# Minibinder swaps against a Pseudomonas fimbrial assembly protein

The target was a fimbrial assembly protein from Pseudomonas.

Target sequence: MIKHCAAVALTVMTVLTGSLTWAAREEHTFEVSVAIPTLAFYVIPAESDWIHRPQRLNWNLSNSTLSSVRKNFDVRHDTSAIEARLEAAPFLSNGTPGDDIALRVSFNGVELSPDIAPRQVLSAQDAAVGKRVMLQIEPVKPDGGYRPGDYSGNVLLLFSARAPGE

Starting binder sequence: MSKLEESKELLRKALRRLLKEPPEYVIISNFLSYSPDGDEEEEPEYLNVIFNASTRDPEEREEQIREALEKLR

A model of the two together, with the target as the first chain:
Amino acid sequence: MIKHCAAVALTVMTVLTGSLTWAAREEHTFEVSVAIPTLAFYVIPAESDWIHRPQRLNWNLSNSTLSSVRKNFDVRHDTSAIEARLEAAPFLSNGTPGDDIALRVSFNGVELSPDIAPRQVLSAQDAAVGKRVMLQIEPVKPDGGYRPGDYSGNVLLLFSARAPGE
Amino acid sequence: MSKLEESKELLRKALRRLLKEPPEYVIISNFLSYSPDGDEEEEPEYLNVIFNASTRDPEEREEQIREALEKLR
């Protein structure tokens, strides 16, 4: 490849950062050990292939909006309601703090928050039957509109079972 | 701090909480991006995770969490 010739004065020593010869991309995906549930509690993607890849949002020119992520999950608990919260307030950043794009995260139509007290997302009755529900991650338009730049961020969801009577 | 390290730190925080509070938990982390120019050459490092700590065996649950923390070191 001839791009070394194109450019870059002495930064040809981009050898340290050669994008495809460096295995950093193969290290991007870290999968923590997943126990396949033989248990009475699970929250799993209904379609699993997307979870291993970044979710790329797209700009919708027709209404000047940034796309949402919508993904189905199969959820069940034998005896308890299912609750959820966020580990931290989710947002996308382009490196300029004033440009952050807040994200609204909903699970089964329930908006989640980073508050330590989780919110119920599925009743004990529905959880006992099992249900397919939707995760929605929706960008919130900033005051003054979206600013240019490359944006990224993480959403970390925590699900728990609420014991009866809690 | 890189985006990958930020994602790892967020996950470590959640996992350490689970060690102290042994209720049934599932953790799902997802990385999102938006690039208006469609430039894929400079895509940042990222971390996507499903961690299911829903086993009712407390010793197995603790071992799974500690193993995950070790992998995040």

All structures and binding effects described here were computed, not measured.

## Round 1: S7G

Ser7, in the binder's first helix, made a hydrogen bond to target Asn154. On a first pass, S7G was predicted to help binding, and it entered the working design. Gly7 only grazed Asn154, but the backbone of binder Lys3 now bonded to that residue, and binder Leu32 gained contact with target Leu57. Removing the side chain may have let the helix settle more comfortably against the target.

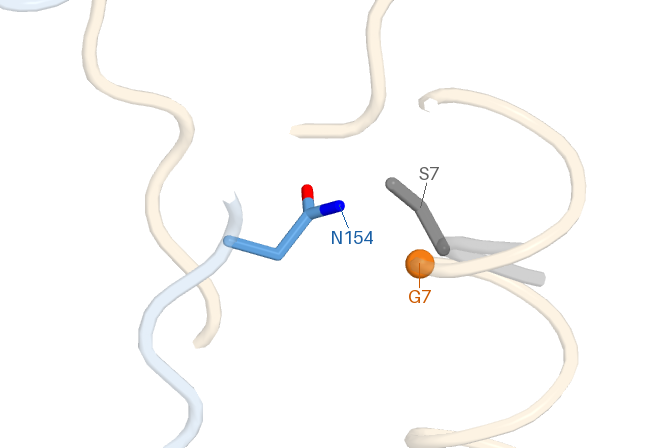
S7G beside target Asn154, with the old side chain in gray, the new one in orange and target residues in blue. Here and below, any dashes link polar atoms that lie close in one sampled model; the discussion ignores those that don't recur across predictions.

## Round 2: E24D

Glu24, at the start of the binder's first strand, lay against target Phe41 and hydrogen-bonded to target His77. Compared with the working design, E24D was predicted to preserve affinity, and it was not kept. The pose shifted, but Asp24 retained both contacts and added a backbone bond with target Ala161. Either length of acidic side chain apparently served.

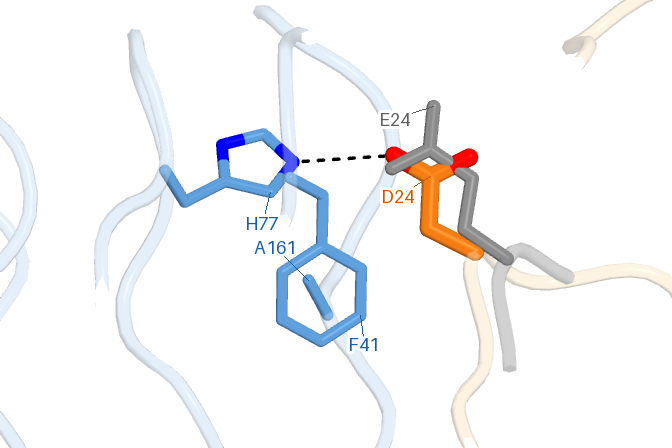
E24D with target Phe41, His77 and Ala161.

## Round 3: E40D and Y46M

Both swaps fell in the binder's long loop, where Glu40 had no lasting target contact and Tyr46 rested on target Pro54. The modelled variant looked like neither a better nor a worse binder and was set aside. Asp40 remained free. Met46 still covered Pro54, reached target Arg53 and paired its backbone with target His28, suggesting that this spot did not require an aromatic ring.

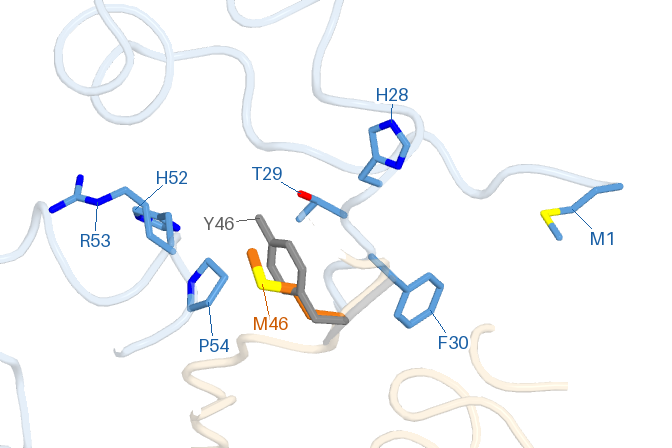
Y46M with target residues including His28, Arg53 and Pro54.

## Round 4: L32E

Leu32, in the binder's first strand, sat among target Leu57, Ile137 and Val155, its backbone bonded to target Gly153. L32E was predicted to hurt binding severely and was dropped. No reliable pose emerged, so new contacts could not be read. The likely cause was the cost of burying a carboxylate in a hydrophobic pocket.

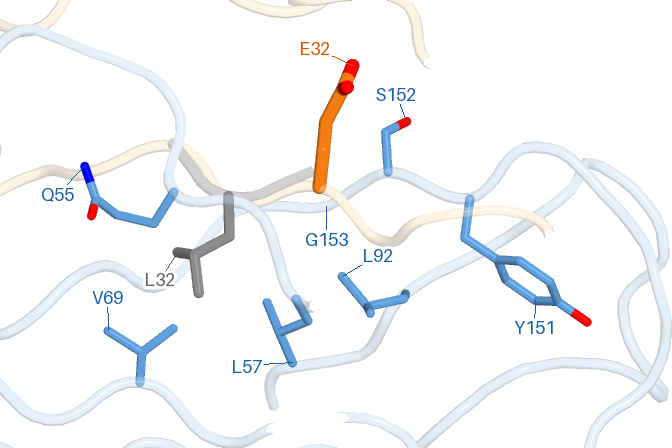
L32E with target residues including Leu57, Leu92 and Gly153.

## Round 5: R56S

Binder Arg56, in a loop, only brushed target Ala40 and His77. In the predictions, R56S seemed binding-neutral, and the working design stood. Ser56 made no persistent contact, and the arginine had probably been contributing little.

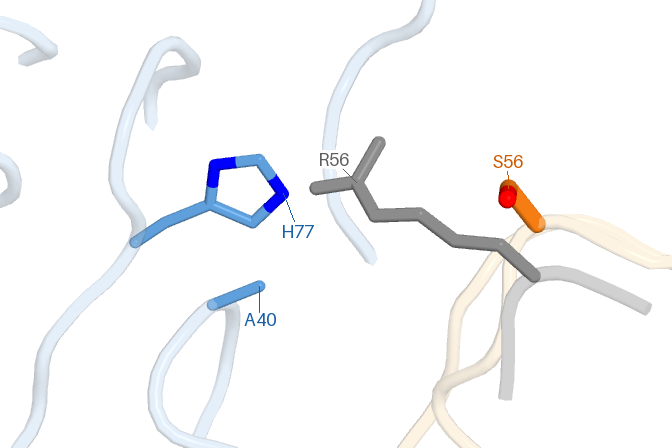
R56S near target Ala40 and His77.

## Round 6: L10I and I27G

Leu10, in the binder's first helix, touched target Glu87, while Ile27, in its first strand, lay across target Leu156 and Leu158. Together, the swaps were predicted to reduce affinity sharply, and both were discarded. The complex could not be modelled with confidence. Glycine removes hydrophobic surface and favors strands poorly, making I27G a plausible cause, but isoleucine also suits a helix less well than leucine, and neither swap was tested alone.

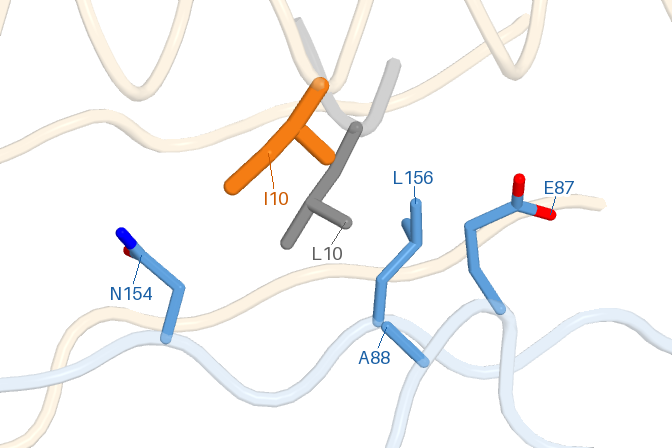
L10I with target Glu87, Ala88, Asn154 and Leu156.

## Round 7: L11D

Leu11, in the binder's first helix, leaned on target Leu156. The L11D variant looked like a much worse binder in the model and was rejected. Asp11 hardly reached target Asn154 or Leu156, the pose moved, and binder Lys3 lost its bond to Asn154. A short, charged side chain probably could not cover Leu156, and it may also have destabilized the helix.

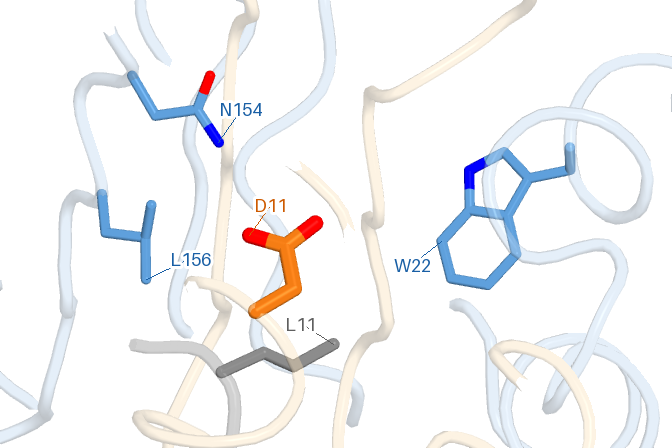
L11D with target Trp22, Asn154 and Leu156.

## Round 8: K13L

Lys13, further along the same binder helix, made only glancing contact with target Glu87. K13L seemed not to matter for predicted binding and was not carried forward. Leu13 rested against Glu87, and binder Leu18 picked up target Leu158, while binder Tyr25 left target Ser160. Hydrophobic bulk beside an acidic residue presumably had little to offer.

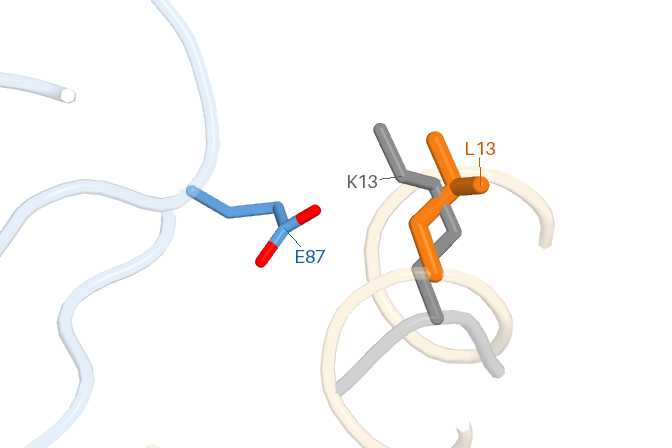
K13L beside target Glu87.

## Round 9: E5I

Glu5, early in the binder's first helix, had no regular partner on the target. The computed effect of E5I was about neutral, so glutamate stayed. Ile5 found no partner either, consistent with a position outside the interface.

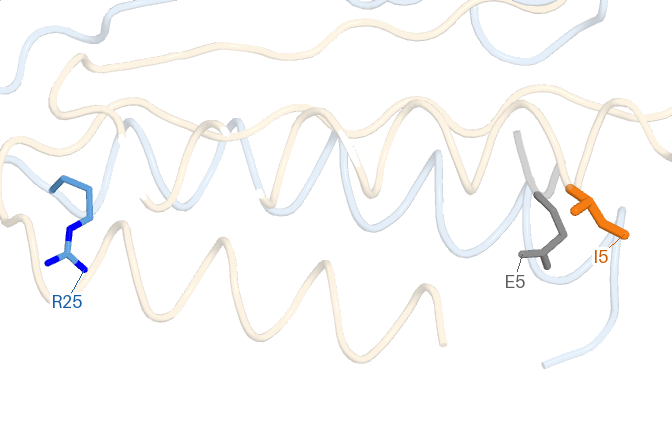
E5I with target Arg25.

## Round 10: E45T and L47W

In the binder's long loop, Glu45 lay against target Arg25 and Leu47 skimmed target Asn154. Relative to the working design, the pair was predicted to reduce affinity and was not adopted. Thr45 now touched target His28, and Trp47 met target Thr29 and Phe30. Losing an acid near Arg25 or accommodating a large ring could have been costly, but the contacts did not settle the cause.

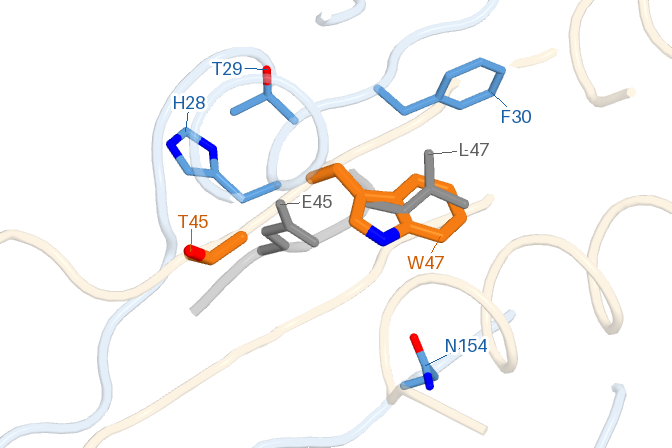
E45T and L47W with target His28, Thr29, Phe30 and Asn154, the old binder laid onto the new pose.

## Round 11: N30L and L32I

In the binder's first strand, Asn30 contributed only a backbone bond with target Val155. Leu32 contacted target Leu57, Ile137 and Val155 and paired its backbone with target Gly153. The double variant looked like a better binder in the predictions, and both swaps joined the working design.

Both backbone bonds survived. Leu30 added contact with target Trp50, while Ile32 kept Leu57 and Ile137 and exchanged Val155 for target Leu92. Leucine probably suited the nonpolar surface better than asparagine, and β-branched isoleucine favors strands, though the gain could not be assigned to either alone.

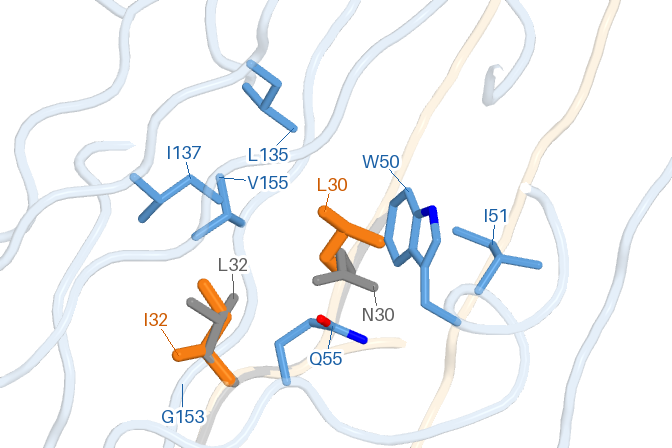
N30L and L32I with target residues including Trp50, Ile137, Gly153 and Val155.

## Round 12: L30W and I32N

Binder Leu30 now rested on target Trp50, and binder Ile32 on target Leu57, Leu92 and Ile137. Swapping them for tryptophan and asparagine was predicted to hurt binding, so the working design kept both. Trp30 spread across target Trp50, Gln55, Leu135 and Ile137, but Asn32 retained only the backbone bond to target Gly153. A polar residue in the pocket was the likelier problem, in keeping with L32E, although crowding by tryptophan could not be excluded.

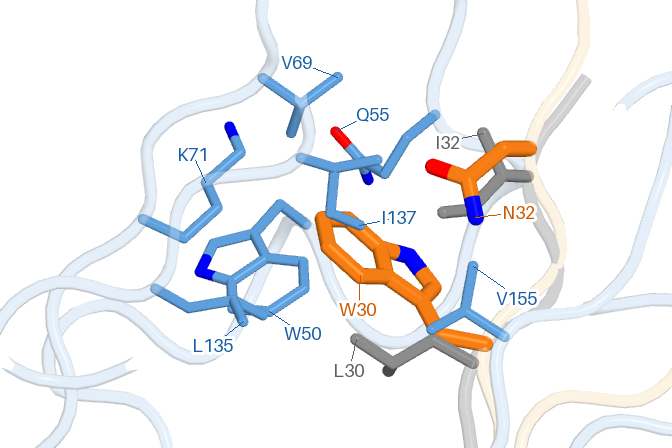
L30W and I32N with target residues including Trp50, Gln55, Leu135 and Ile137.

## Round 13: S33V

Ser33, in the binder's first strand, was held by backbone bonds to target Gln55 and Leu57. S33V was predicted to help binding and became part of the working design. Val33 preserved those bonds and added side-chain contact with target Pro54 and Arg56. Its extra carbon atoms probably covered surface that serine had left open.

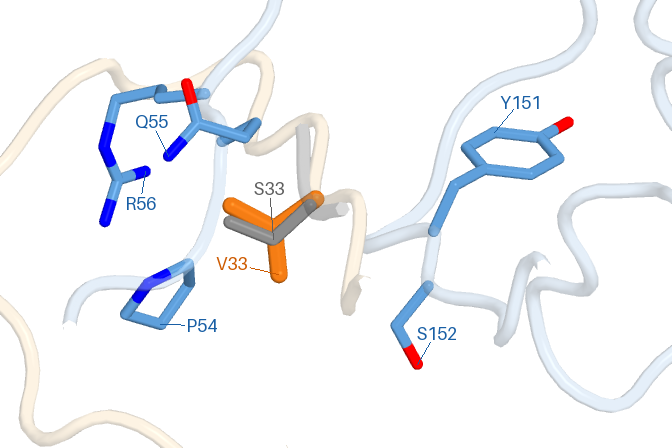
S33V with target residues including Pro54, Gln55 and Arg56.

## Round 14: V33R

Binder Val33 lay against target Pro54 and Arg56. Compared with the working design, V33R was expected to preserve affinity, and valine was retained. In a shifted pose, Arg33 kept those contacts and the backbone bonds and reached target Ser152, but it brought positive charge close to target Arg56. Its aliphatic stem may have stood in for valine, with the added contact offsetting any repulsion.

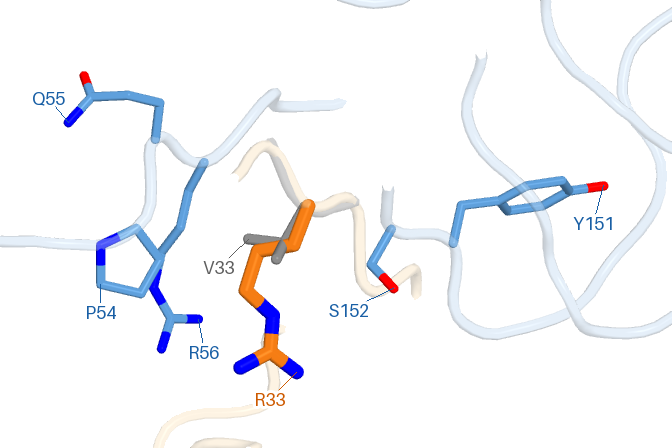
V33R with target residues including Pro54, Arg56 and Ser152.

## Round 15: E24R and L47A

Glu24, in the binder's first strand, touched target Phe41, hydrogen-bonded to target His77 and paired its backbone with target Ala161. Binder Leu47, in the long loop, by now rested on target Trp22. The variant looked like a worse binder by prediction and was left behind.

Arg24 kept all those interactions and added a salt bridge to target Asp78, whereas Ala47 lost Trp22 and merely grazed target Phe30 and Asn154. The lost hydrophobic contact may have outweighed the salt bridge, but the swaps were not separated.

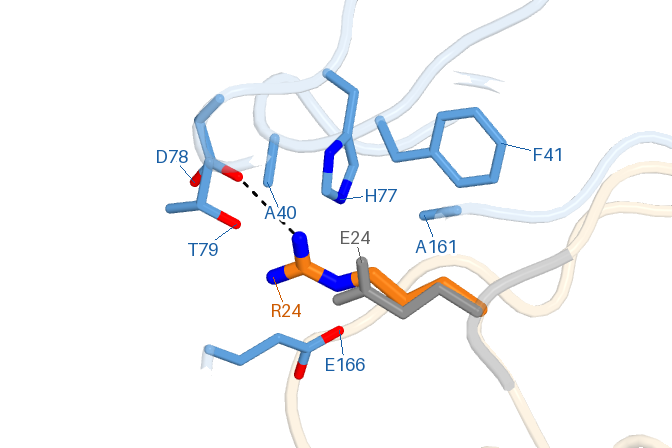
E24R with target residues including Phe41, His77, Asp78 and Ala161.

## Round 16: E6N and E67Q

Glu6, in the binder's first helix, just reached target Asn154, while Glu67, in its second helix, had no stable target contact. The pair was predicted to hurt binding and was not kept. Neither new side chain engaged the target consistently. Binder Lys3 lost its backbone bond to Asn154 and binder Pro23 left target Arg162, but other contacts formed, leaving no clear explanation.

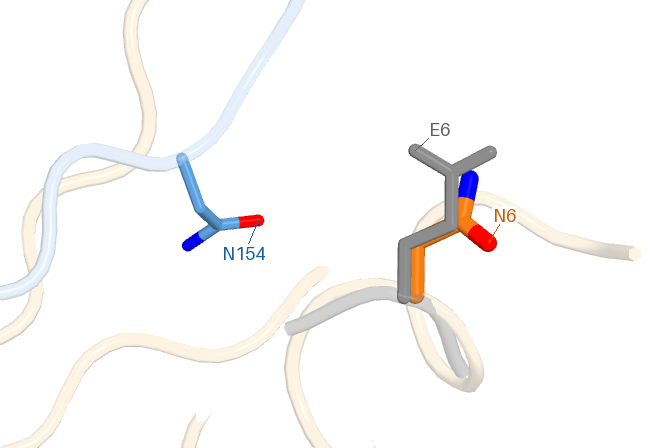
E6N beside target Asn154.

## The final design: S7G, N30L, L32I and S33V

The best design carried these four swaps. It was predicted to bind far better than the starting binder, and its interface was modelled with confidence.

Final binder sequence: MSKLEEGKELLRKALRRLLKEPPEYVIISLFIVYSPDGDEEEEPEYLNVIFNASTRDPEEREEQIREALEKLR

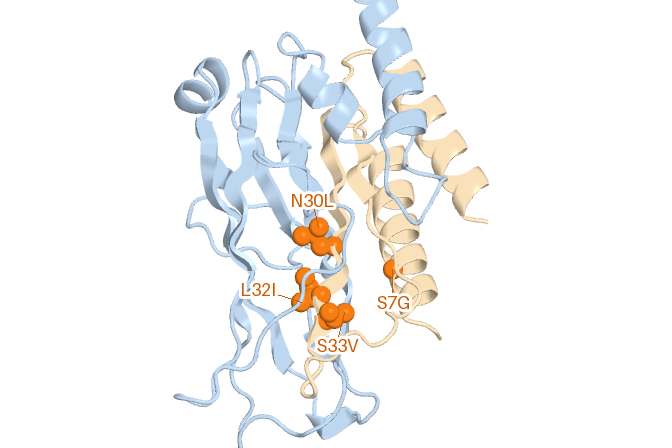
The whole final complex, with the target in pale blue, the binder in pale orange and side chains that differ from the start as orange spheres.

## What the predictions favor

The predictions favored a binder strand, spanning positions 24 to 34, that paired its backbone with the target from Ala161 back to Tyr151, and also with target Gln55 and Leu57. Hydrophobic side chains lined it: binder Val26 on target Phe41 and Val43, binder Ile28 on target Phe73, Leu157 and Phe159, binder Phe31 on target Pro54, and binder Tyr34 on target Trp59, Leu66 and Tyr151. Those four were never swapped, so their importance was inferred from contacts alone.

Binder position 32 favored isoleucine or leucine in the pocket by target Leu57, and position 30 did well with leucine against target Trp50 when paired with Ile32. Position 33 preferred valine or arginine to serine, and position 24 accepted either acid beside target His77. In the binder's first helix, glycine was favored over serine at position 7, and leucine over aspartate at 11, where it joined binder Ile27 in covering target Leu156.

The clearest things to avoid were acids at binder positions 11 and 32. Asparagine at 32, glycine at 27, and tryptophan or alanine at 47 were also suspect, though each appeared only alongside another swap. Swaps at binder positions 5, 13, 40, 46 and 56 brought no predicted gain, and an added contact or salt bridge did not by itself signal a better design.